A tryptophan in a loop near the start of the chain is the landmark of this site on phloem protein 2, from the flowering plant group Pentapetalae. A 93-residue minibinder lies against it and pairs with the target's strands on either side. All structures and effects here are computed predictions, and none has been confirmed by experiment.

Target sequence, possibly a single domain: MAELLNVCWLDVHGRFDMSKLSLGMTYEVAFVILIRSSGYGWQIPVNFRLTLSDGTKQEHKENLMEKPRGDWIEIKAGELSTSKHKEGEMEVYMFEHGGHWKSGLVLKGVLIRPKN

Starting binder: NKKSKRPPEILRRHLKIRAPVEILEKKSDGKYKVKAFAPLRFWDDNGKASDFDGPANIDPKTRKKKGGVFEVELDEDDNLVIEIPQKDKVLNQ

Here is the predicted structure of the unmutated complex.
Amino acid sequence: MAELLNVCWLDVHGRFDMSKLSLGMTYEVAFVILIRSSGYGWQIPVNFRLTLSDGTKQEHKENLMEKPRGDWIEIKAGELSTSKHKEGEMEVYMFEHGGHWKSGLVLKGVLIRPKN
Amino acid sequence: NKKSKRPPEILRRHLKIRAPVEILEKKSDGKYKVKAFAPLRFWDDNGKASDFDGPANIDPKTRKKKGGVFEVELDEDDNLVIEIPQKDKVLNQ
Repeated sequence: MAELLNVCWLDVHGRFDMSKLSLGMTYEVAFVILIRSSGYGWQIPVNFRLTLSDGTKQEHKENLMEKPRGDWIEIKAGELSTSKHKEGEMEVYMFEHGGHWKSGLVLKGVLIRPKN
Repeated sequence: NKKSKRPPEILRRHLKIRAPVEILEKKSDGKYKVKAFAPLRFWDDNGKASDFDGPANIDPKTRKKKGGVFEVELDEDDNLVIEIPQKDKVLNQ
């Protein structure tokens, strides 16, 4: 796990080899995070993006200030389908580049979970 | 004799954190002498904590620099890349 103790330029990403997944599935992709009760700066929306191997993107913003603190939460970045193929890499991003200070975000990882 | 057909969940833990840097010098070996601020804490699977003692440590409690200047590679966007030192985990169904 990693805790971002103090950051003004939030940029977390991962790449995942889709060949490790099963064919014919829909997977949910979510960041698993904890926001400490003492944390601050989360009133500015944070971007979440899933980029698939074909270049298509799923992106939205989340107001993390509205989320429960002190407990692990899942923030959906997007979904991917392995119905046709599972070649190449997907990329998943959590970022906010606005330059205001943010504190107390703990990153457990990115959960890739079958939905069906 | 019946097997479970549900695929496992995967927890991707080997993630990357990017941090912007102040480039002080571009060296002939392709590395950069930089100043950066990336106060991070890691936990291993045993719950042992360590602070990132990498290229640009500022003590978050005191706000004092711990060394300030480092020689590093940068990515294509001139960012410092910090890898989270944990392997992915396959979760049982």

That tryptophan is target W9, which meets binder P20 and N79. Binder residues 10 to 12 run along target V110 and I112, residues 16 to 18 along target D11 and H13, and residues 39 to 43 along target M1 to L5. Every mutation is in the binder, and each design is built on and compared with the running best, initially the starting binder.

Q: What does L15D/L40K do?

A: The design is predicted to bind far worse. Binder L15, in a loop, had rested against target L107, G109 and V110, and strand residue L40 against target L4. No reliable pose emerges, but placing charges on these nonpolar surfaces is a plausible cause.

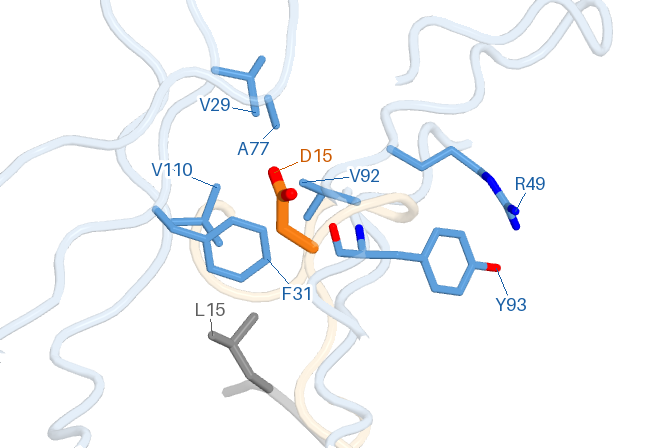
L15D overlaid on the earlier pose, with target residues including F31, V92 and V110 in blue, the old side chain in gray and the new one in orange. These views use one predicted model apiece and draw its polar contacts as dashes; the text counts only contacts that most of the models share.

Q: How does R6S/P8G/P20R fare?

A: Predicted binding is worse. Binder S6 still touches target P114 but lacks the arginine's hydrogen bonds to the backbone of target P114 and N116. G8 makes only glancing contact, as the proline did, and R20 stays against target W9. Binder P7 also leaves target S22 and M25, so a loosened N-terminal loop may contribute.

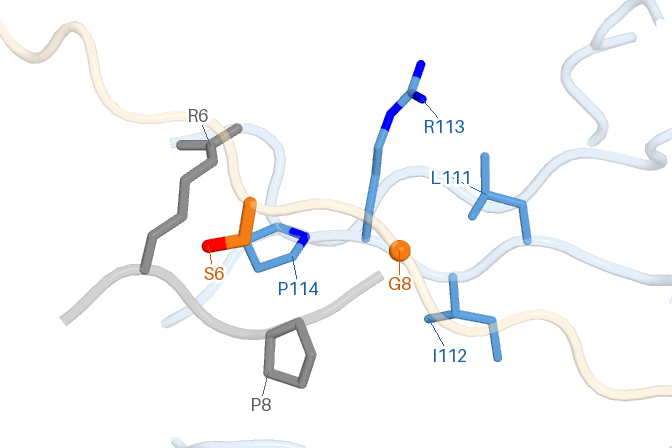
R6S and P8G near target L111, I112, R113 and P114, with the old binder overlaid on the new pose.

Q: What about R13D/P39A/R41N?

A: This design is predicted to bind worse. Binder position 13 stays at the fringe, near target K108. A39 adds a backbone hydrogen bond to target N6 but gives up the proline's packing against target L5 and N6, while N41 keeps the arginine's contacts. Binder Q86 loses its bond to target M1. No single cause stands out.

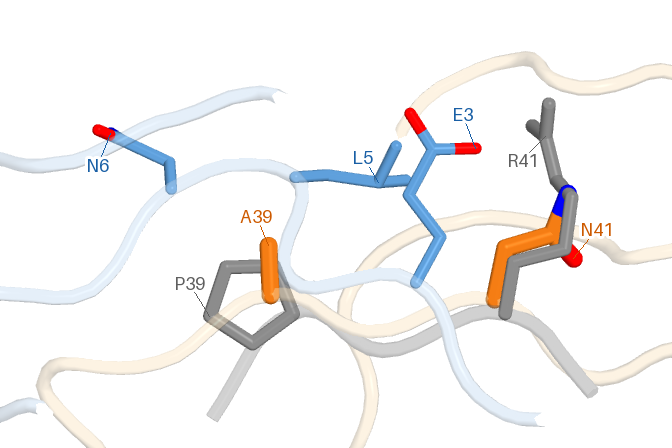
P39A and R41N beside target E3, L5 and N6.

Q: What happens with P20L/Q86I?

A: Binding is predicted to be far worse, and the complex has no dependable pose. Binder P20 had sat against target W9, and Q86 had hydrogen-bonded to the backbone of target M1. Isoleucine's side chain cannot make that bond, and leucine lacks proline's rigidity, so either loop mutation could matter.

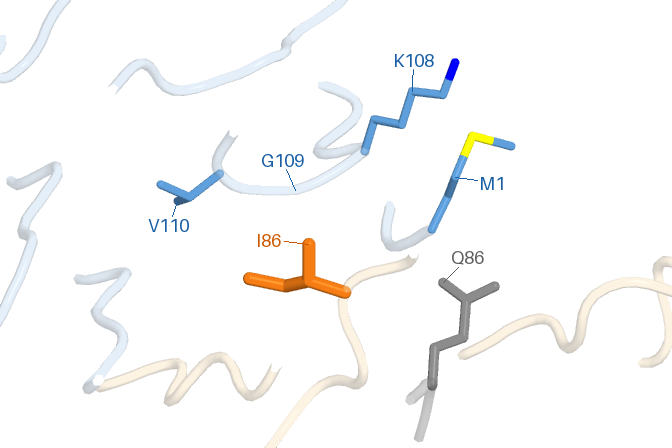
Q86I overlaid on the earlier pose, with target M1, K108, G109 and V110.

Q: Where does P7K/R13Q/R18L lead?

A: To far worse predicted binding, with the binder's placement uncertain. Binder P7 had nestled against target S22, M25 and P114, whereas R13 only brushed target K108. Strand residue R18 had formed a salt bridge with target D11, which leucine cannot do. The changes at 7 and 18 are the likelier culprits.

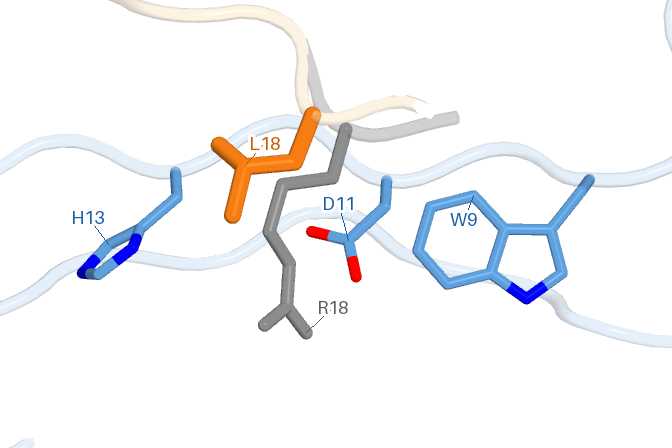
R18L with target W9, D11 and H13.

Q: How does L15H/P20F compare?

A: It is predicted to bind far worse, again without a trustworthy pose. Histidine brings a polar ring to the place where leucine met target L107 and V110, and phenylalanine replaces the compact proline beside target W9. Either could disturb the fit.

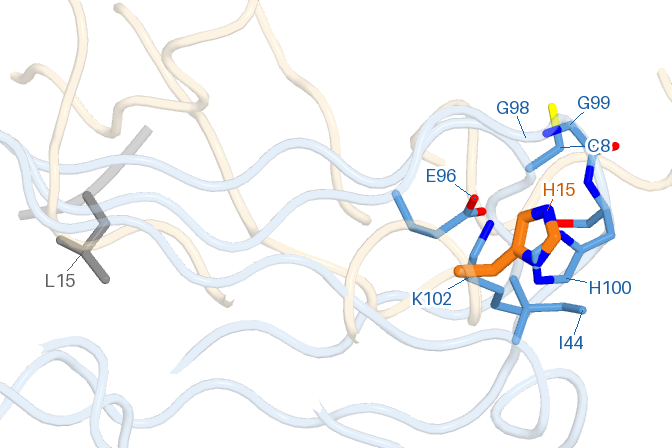
L15H overlaid on the earlier pose, with target residues including C8, E96 and H100.

Q: What does R12L/P39K do?

A: The design is predicted to bind better and becomes the running best. Binder L12 gives up the arginine's hydrogen bond to the backbone of target R15, but keeps its strand pairing with target V110 and extends its packing to target F16 and I112. Leucine seems well suited to this hydrophobic patch. K39, which has the backbone NH that proline lacks, bonds to target N6 as well as L5. The two mutations' shares cannot be separated.

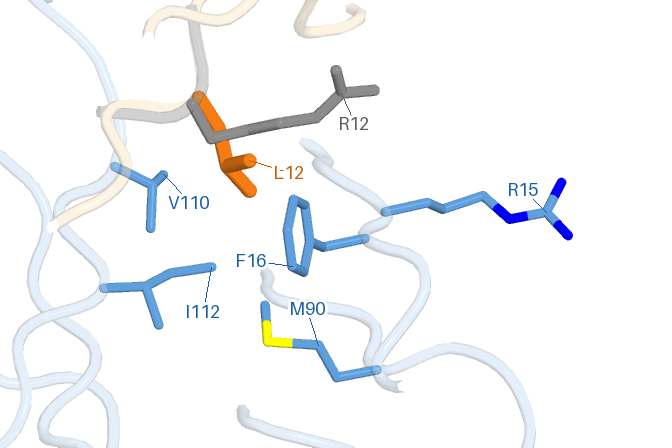
R12L among target R15, F16, M90, V110 and I112.

Q: And K66R/I84V?

A: Predicted binding is about the same, so neither is kept. Binder K66 only grazed target W101, and R66 has no lasting contact. The shorter V84 retains target M1 but loses A2. Both loop positions appear to tolerate a conservative swap.

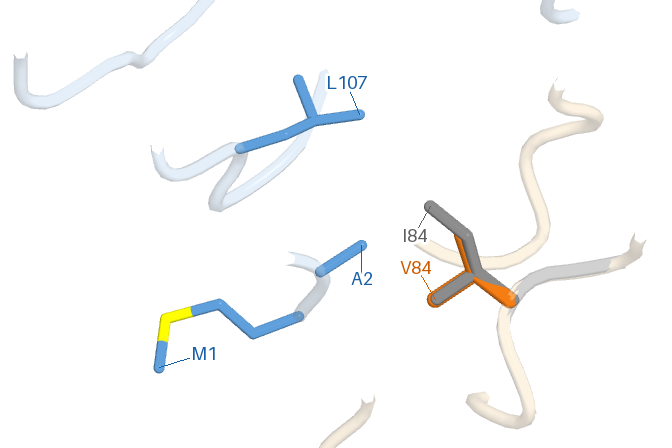
I84V near target M1, A2 and L107.

Q: What comes of F37L/F42Y/P60V?

A: This one is predicted to bind better, and all three mutations join the running best. Binder L37 keeps the phenylalanine's contact with target W101 and now also packs against target C8 and hydrogen-bonds to its backbone. Perhaps the smaller side chain lets the loop settle closer. Y42 only skims target A2, where phenylalanine had packed, and position 60 has no stable target contact before or after. The contacts point to L37, though it is never tested alone.

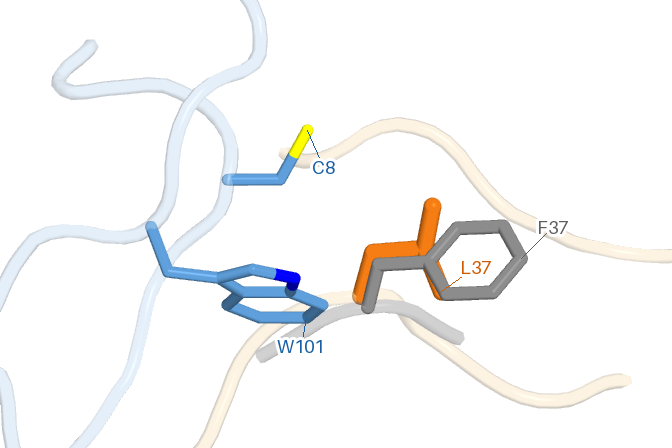
F37L beside target C8 and W101.

Q: How does L12E/Y42F/N79H fare?

A: It is predicted to bind far worse. Binder E12 keeps the strand pairing and touches target F16, but no longer packs against target V110 or I112. F42 regains target A2, and H79 lies against target W9 as the asparagine did. A carboxylate on the hydrophobic patch is the likeliest problem.

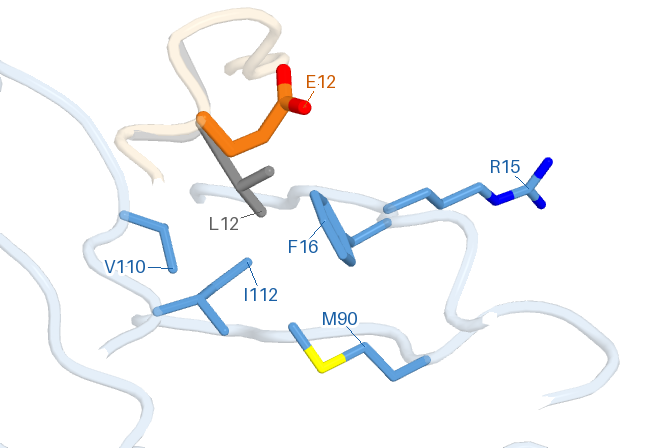
L12E among target R15, F16, M90, V110 and I112.

Q: What about R6Q/L12D/I17K?

A: The prediction is far worse binding, with no well-defined pose. Binder R6 had bonded to the backbone of target P114, L12 had covered target F16, V110 and I112, and I17 had lightly touched target L4, D11 and V12. Both strand mutations trade a hydrophobic side chain for a charge, which is probably costly here.

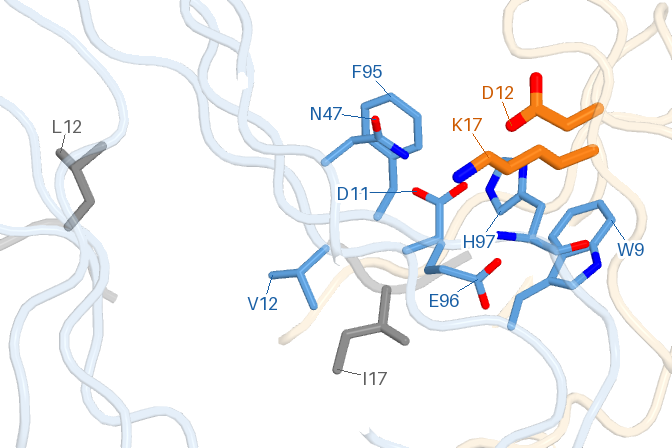
L12D and I17K overlaid on the earlier pose, with target residues including W9, D11 and V12.

Q: What does R6E/L37V/R41K do?

A: The design is predicted to bind worse. Binder E6 loses the bond to target P114. V37 still reaches target W101 but drops both the packing and the backbone bond with target C8. K41 stays paired with target E3 while coming away from L5. Each mutation sheds something, so even the modest change from leucine to a β-branched valine may count.

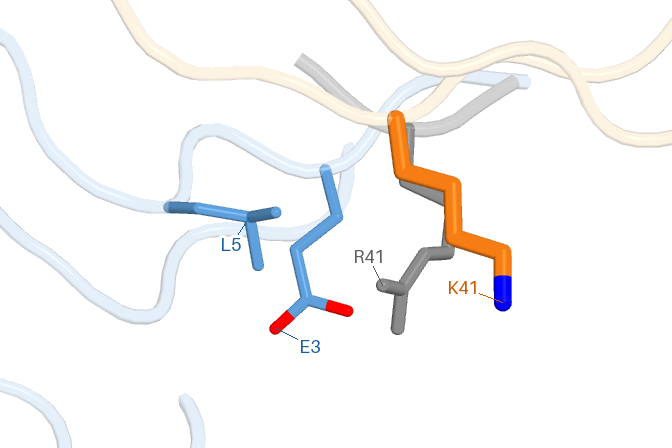
R41K beside target E3 and L5.

Q: What happens with R6Q/R18K?

A: Predicted binding is essentially unchanged, and the running best stays. Binder Q6 loses the hydrogen bond to target P114. K18 loses the salt bridge to target D11, but keeps the backbone pairing and lies against target W9 and D11. Neither lost interaction seems indispensable, which suggests that R6Q was not the main trouble alongside L12D/I17K.

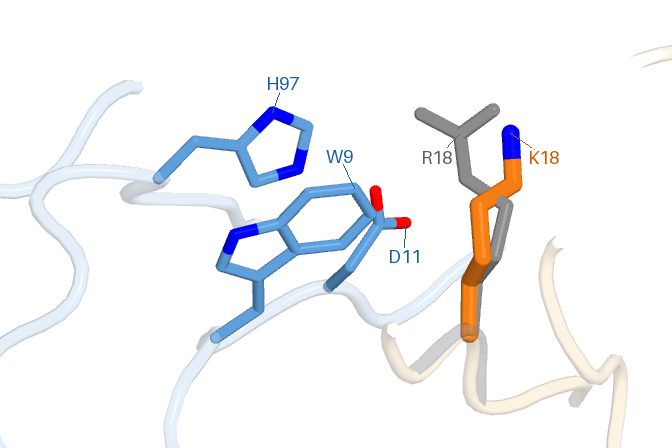
R18K with target W9, D11 and H97.

Q: How does P7A/L11F/Y42D compare?

A: It is predicted to bind worse. Binder F11 spreads beyond the leucine's partners, target G109 and V110, onto V32, K108 and L111. A7 trades target S22 for P114, and D42 stays marginal near target M1 and A2. Binder K16 loses its packing with target H13, and Q86 its bond to target M1. A wider footprint at one position does not ensure a better design.

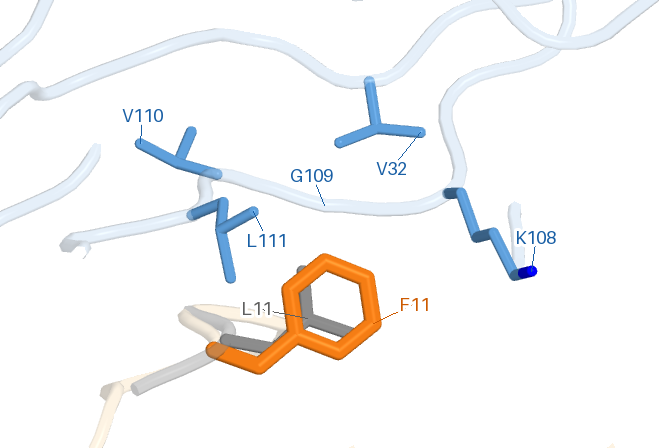
L11F against target V32, K108, G109, V110 and L111.

Q: Where does K16Y/K39A/I84F lead?

A: To worse predicted binding. All three new residues keep their predecessors' contacts: binder Y16 with target H13, A39 with target L5 and N6, and F84 with target A2. The mutated sites therefore explain little. Elsewhere, binder L12 slips off target I112 and L15 off target V12 and V110, hinting at a poorer hydrophobic fit.

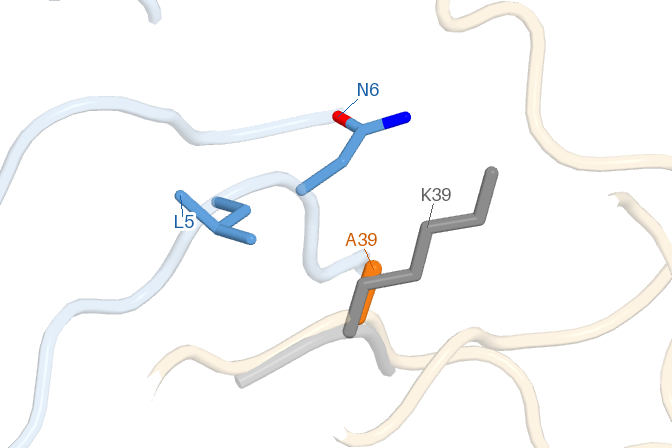
K39A beside target L5 and N6.

Q: And L12Q/R13D/W43N?

A: Binding is predicted to be worse. Binder Q12 bonds to the backbone of target R15, as the original arginine did, but loses the leucine's packing against target V110 and I112. D13 remains peripheral. N43 keeps the backbone bond to target M1 without the tryptophan's cover over target M1 and E3. Strand pairing survives, so the lost side-chain packing probably matters.

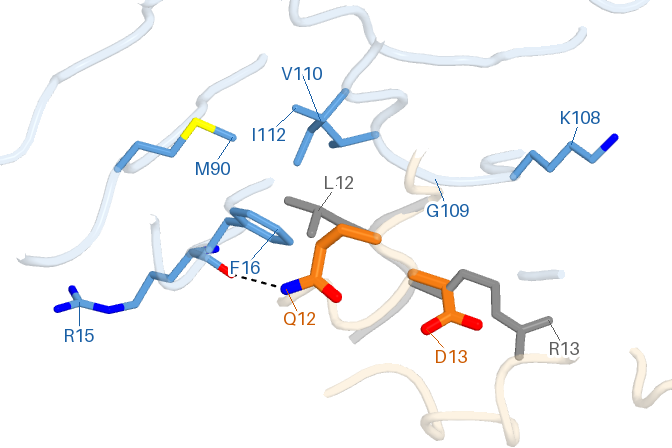
L12Q and R13D near target residues including F16, K108, V110 and I112.

Q: What does L15F/K39Q do?

A: This design is predicted to bind worse. Binder F15 keeps the leucine's partners, target V12, L107, G109 and V110, and adds G14. Q39 preserves the backbone bonds to target L5 and N6. However, binder L37 loses its bond to target C8, and K16 its packing with target H13. The larger ring may shift the binder, though the contacts do not settle this.

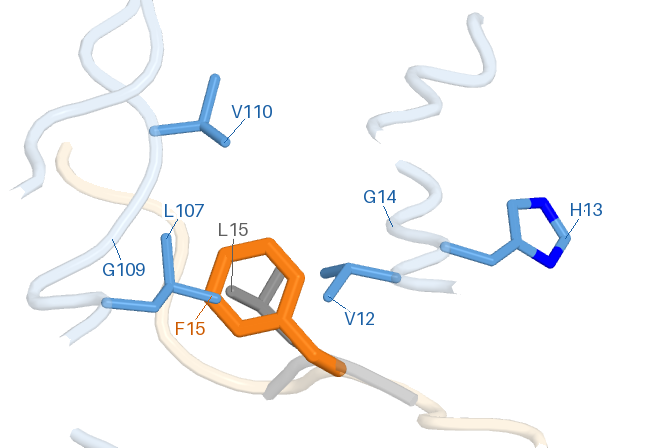
L15F among target V12, H13, G14, L107, G109 and V110.

Q: How does R6L/P20I/K39Y fare?

A: It is predicted to bind far worse. Binder L6 cannot make the arginine's bond to target P114. I20 holds target W9 but loses C8. Y39 keeps its backbone bonds and leans on target L5, while nearby binder L37 loses both target W101 and its bond to C8. A disturbed fit around target C8 is a reasonable guess.

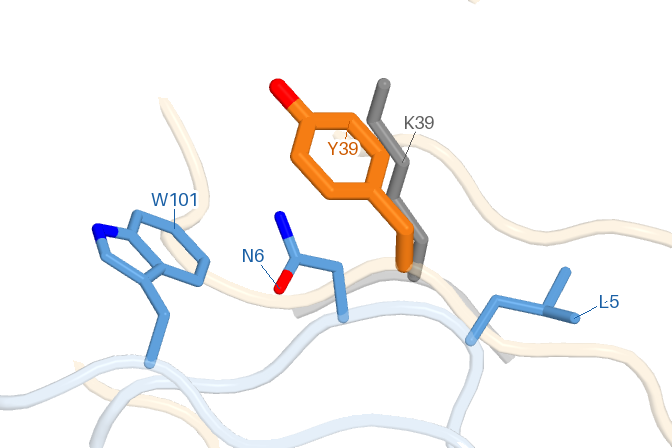
K39Y with target L5, N6 and W101.

The best design overall carries R12L/F37L/P39K/F42Y/P60V. It is predicted to bind far better than the starting binder, and its interface is modelled with confidence.

Final binder: NKKSKRPPEILLRHLKIRAPVEILEKKSDGKYKVKALAKLRYWDDNGKASDFDGPANIDVKTRKKKGGVFEVELDEDDNLVIEIPQKDKVLNQ

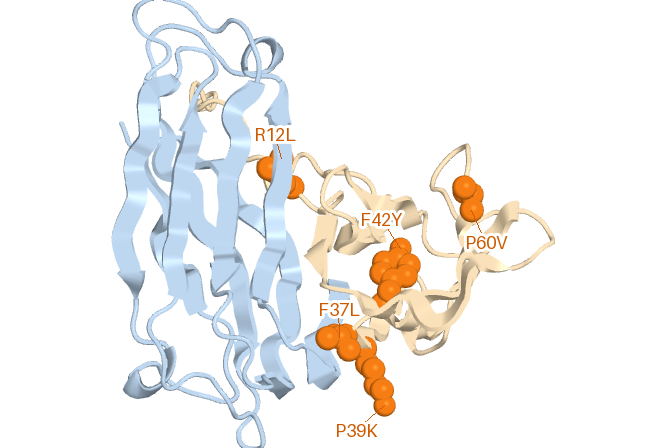
The final complex, with the target in pale blue, the binder in pale orange and the side chains that differ from the start as orange spheres.

So what does this target want? Since mutations always came in groups, each preference is an inference. The predictions favor backbone pairing from binder I10 and L12 to target I112 and V110, from K16 and R18 to target H13 and D11, and from K39, R41 and W43 to target M1 through N6.

On that framework they favor leucine at binder 12, over target F16, V110 and I112, and at binder 15, against target V12, L107 and V110. Leucine at 37 suits target C8 and W101, and proline at 20 suits target C8 and W9. Lysine is the favored residue at 39, while L40 and W43 supply packing along the target's first strand. Conservative changes look tolerable at 18, 66 and 84, as does glutamine at 6.

The predictions argue against acidic or polar replacements for L12, against charged or aromatic replacements for L15, and against replacing P20. They also give no support to enlarging a side chain merely so that it touches more of the target.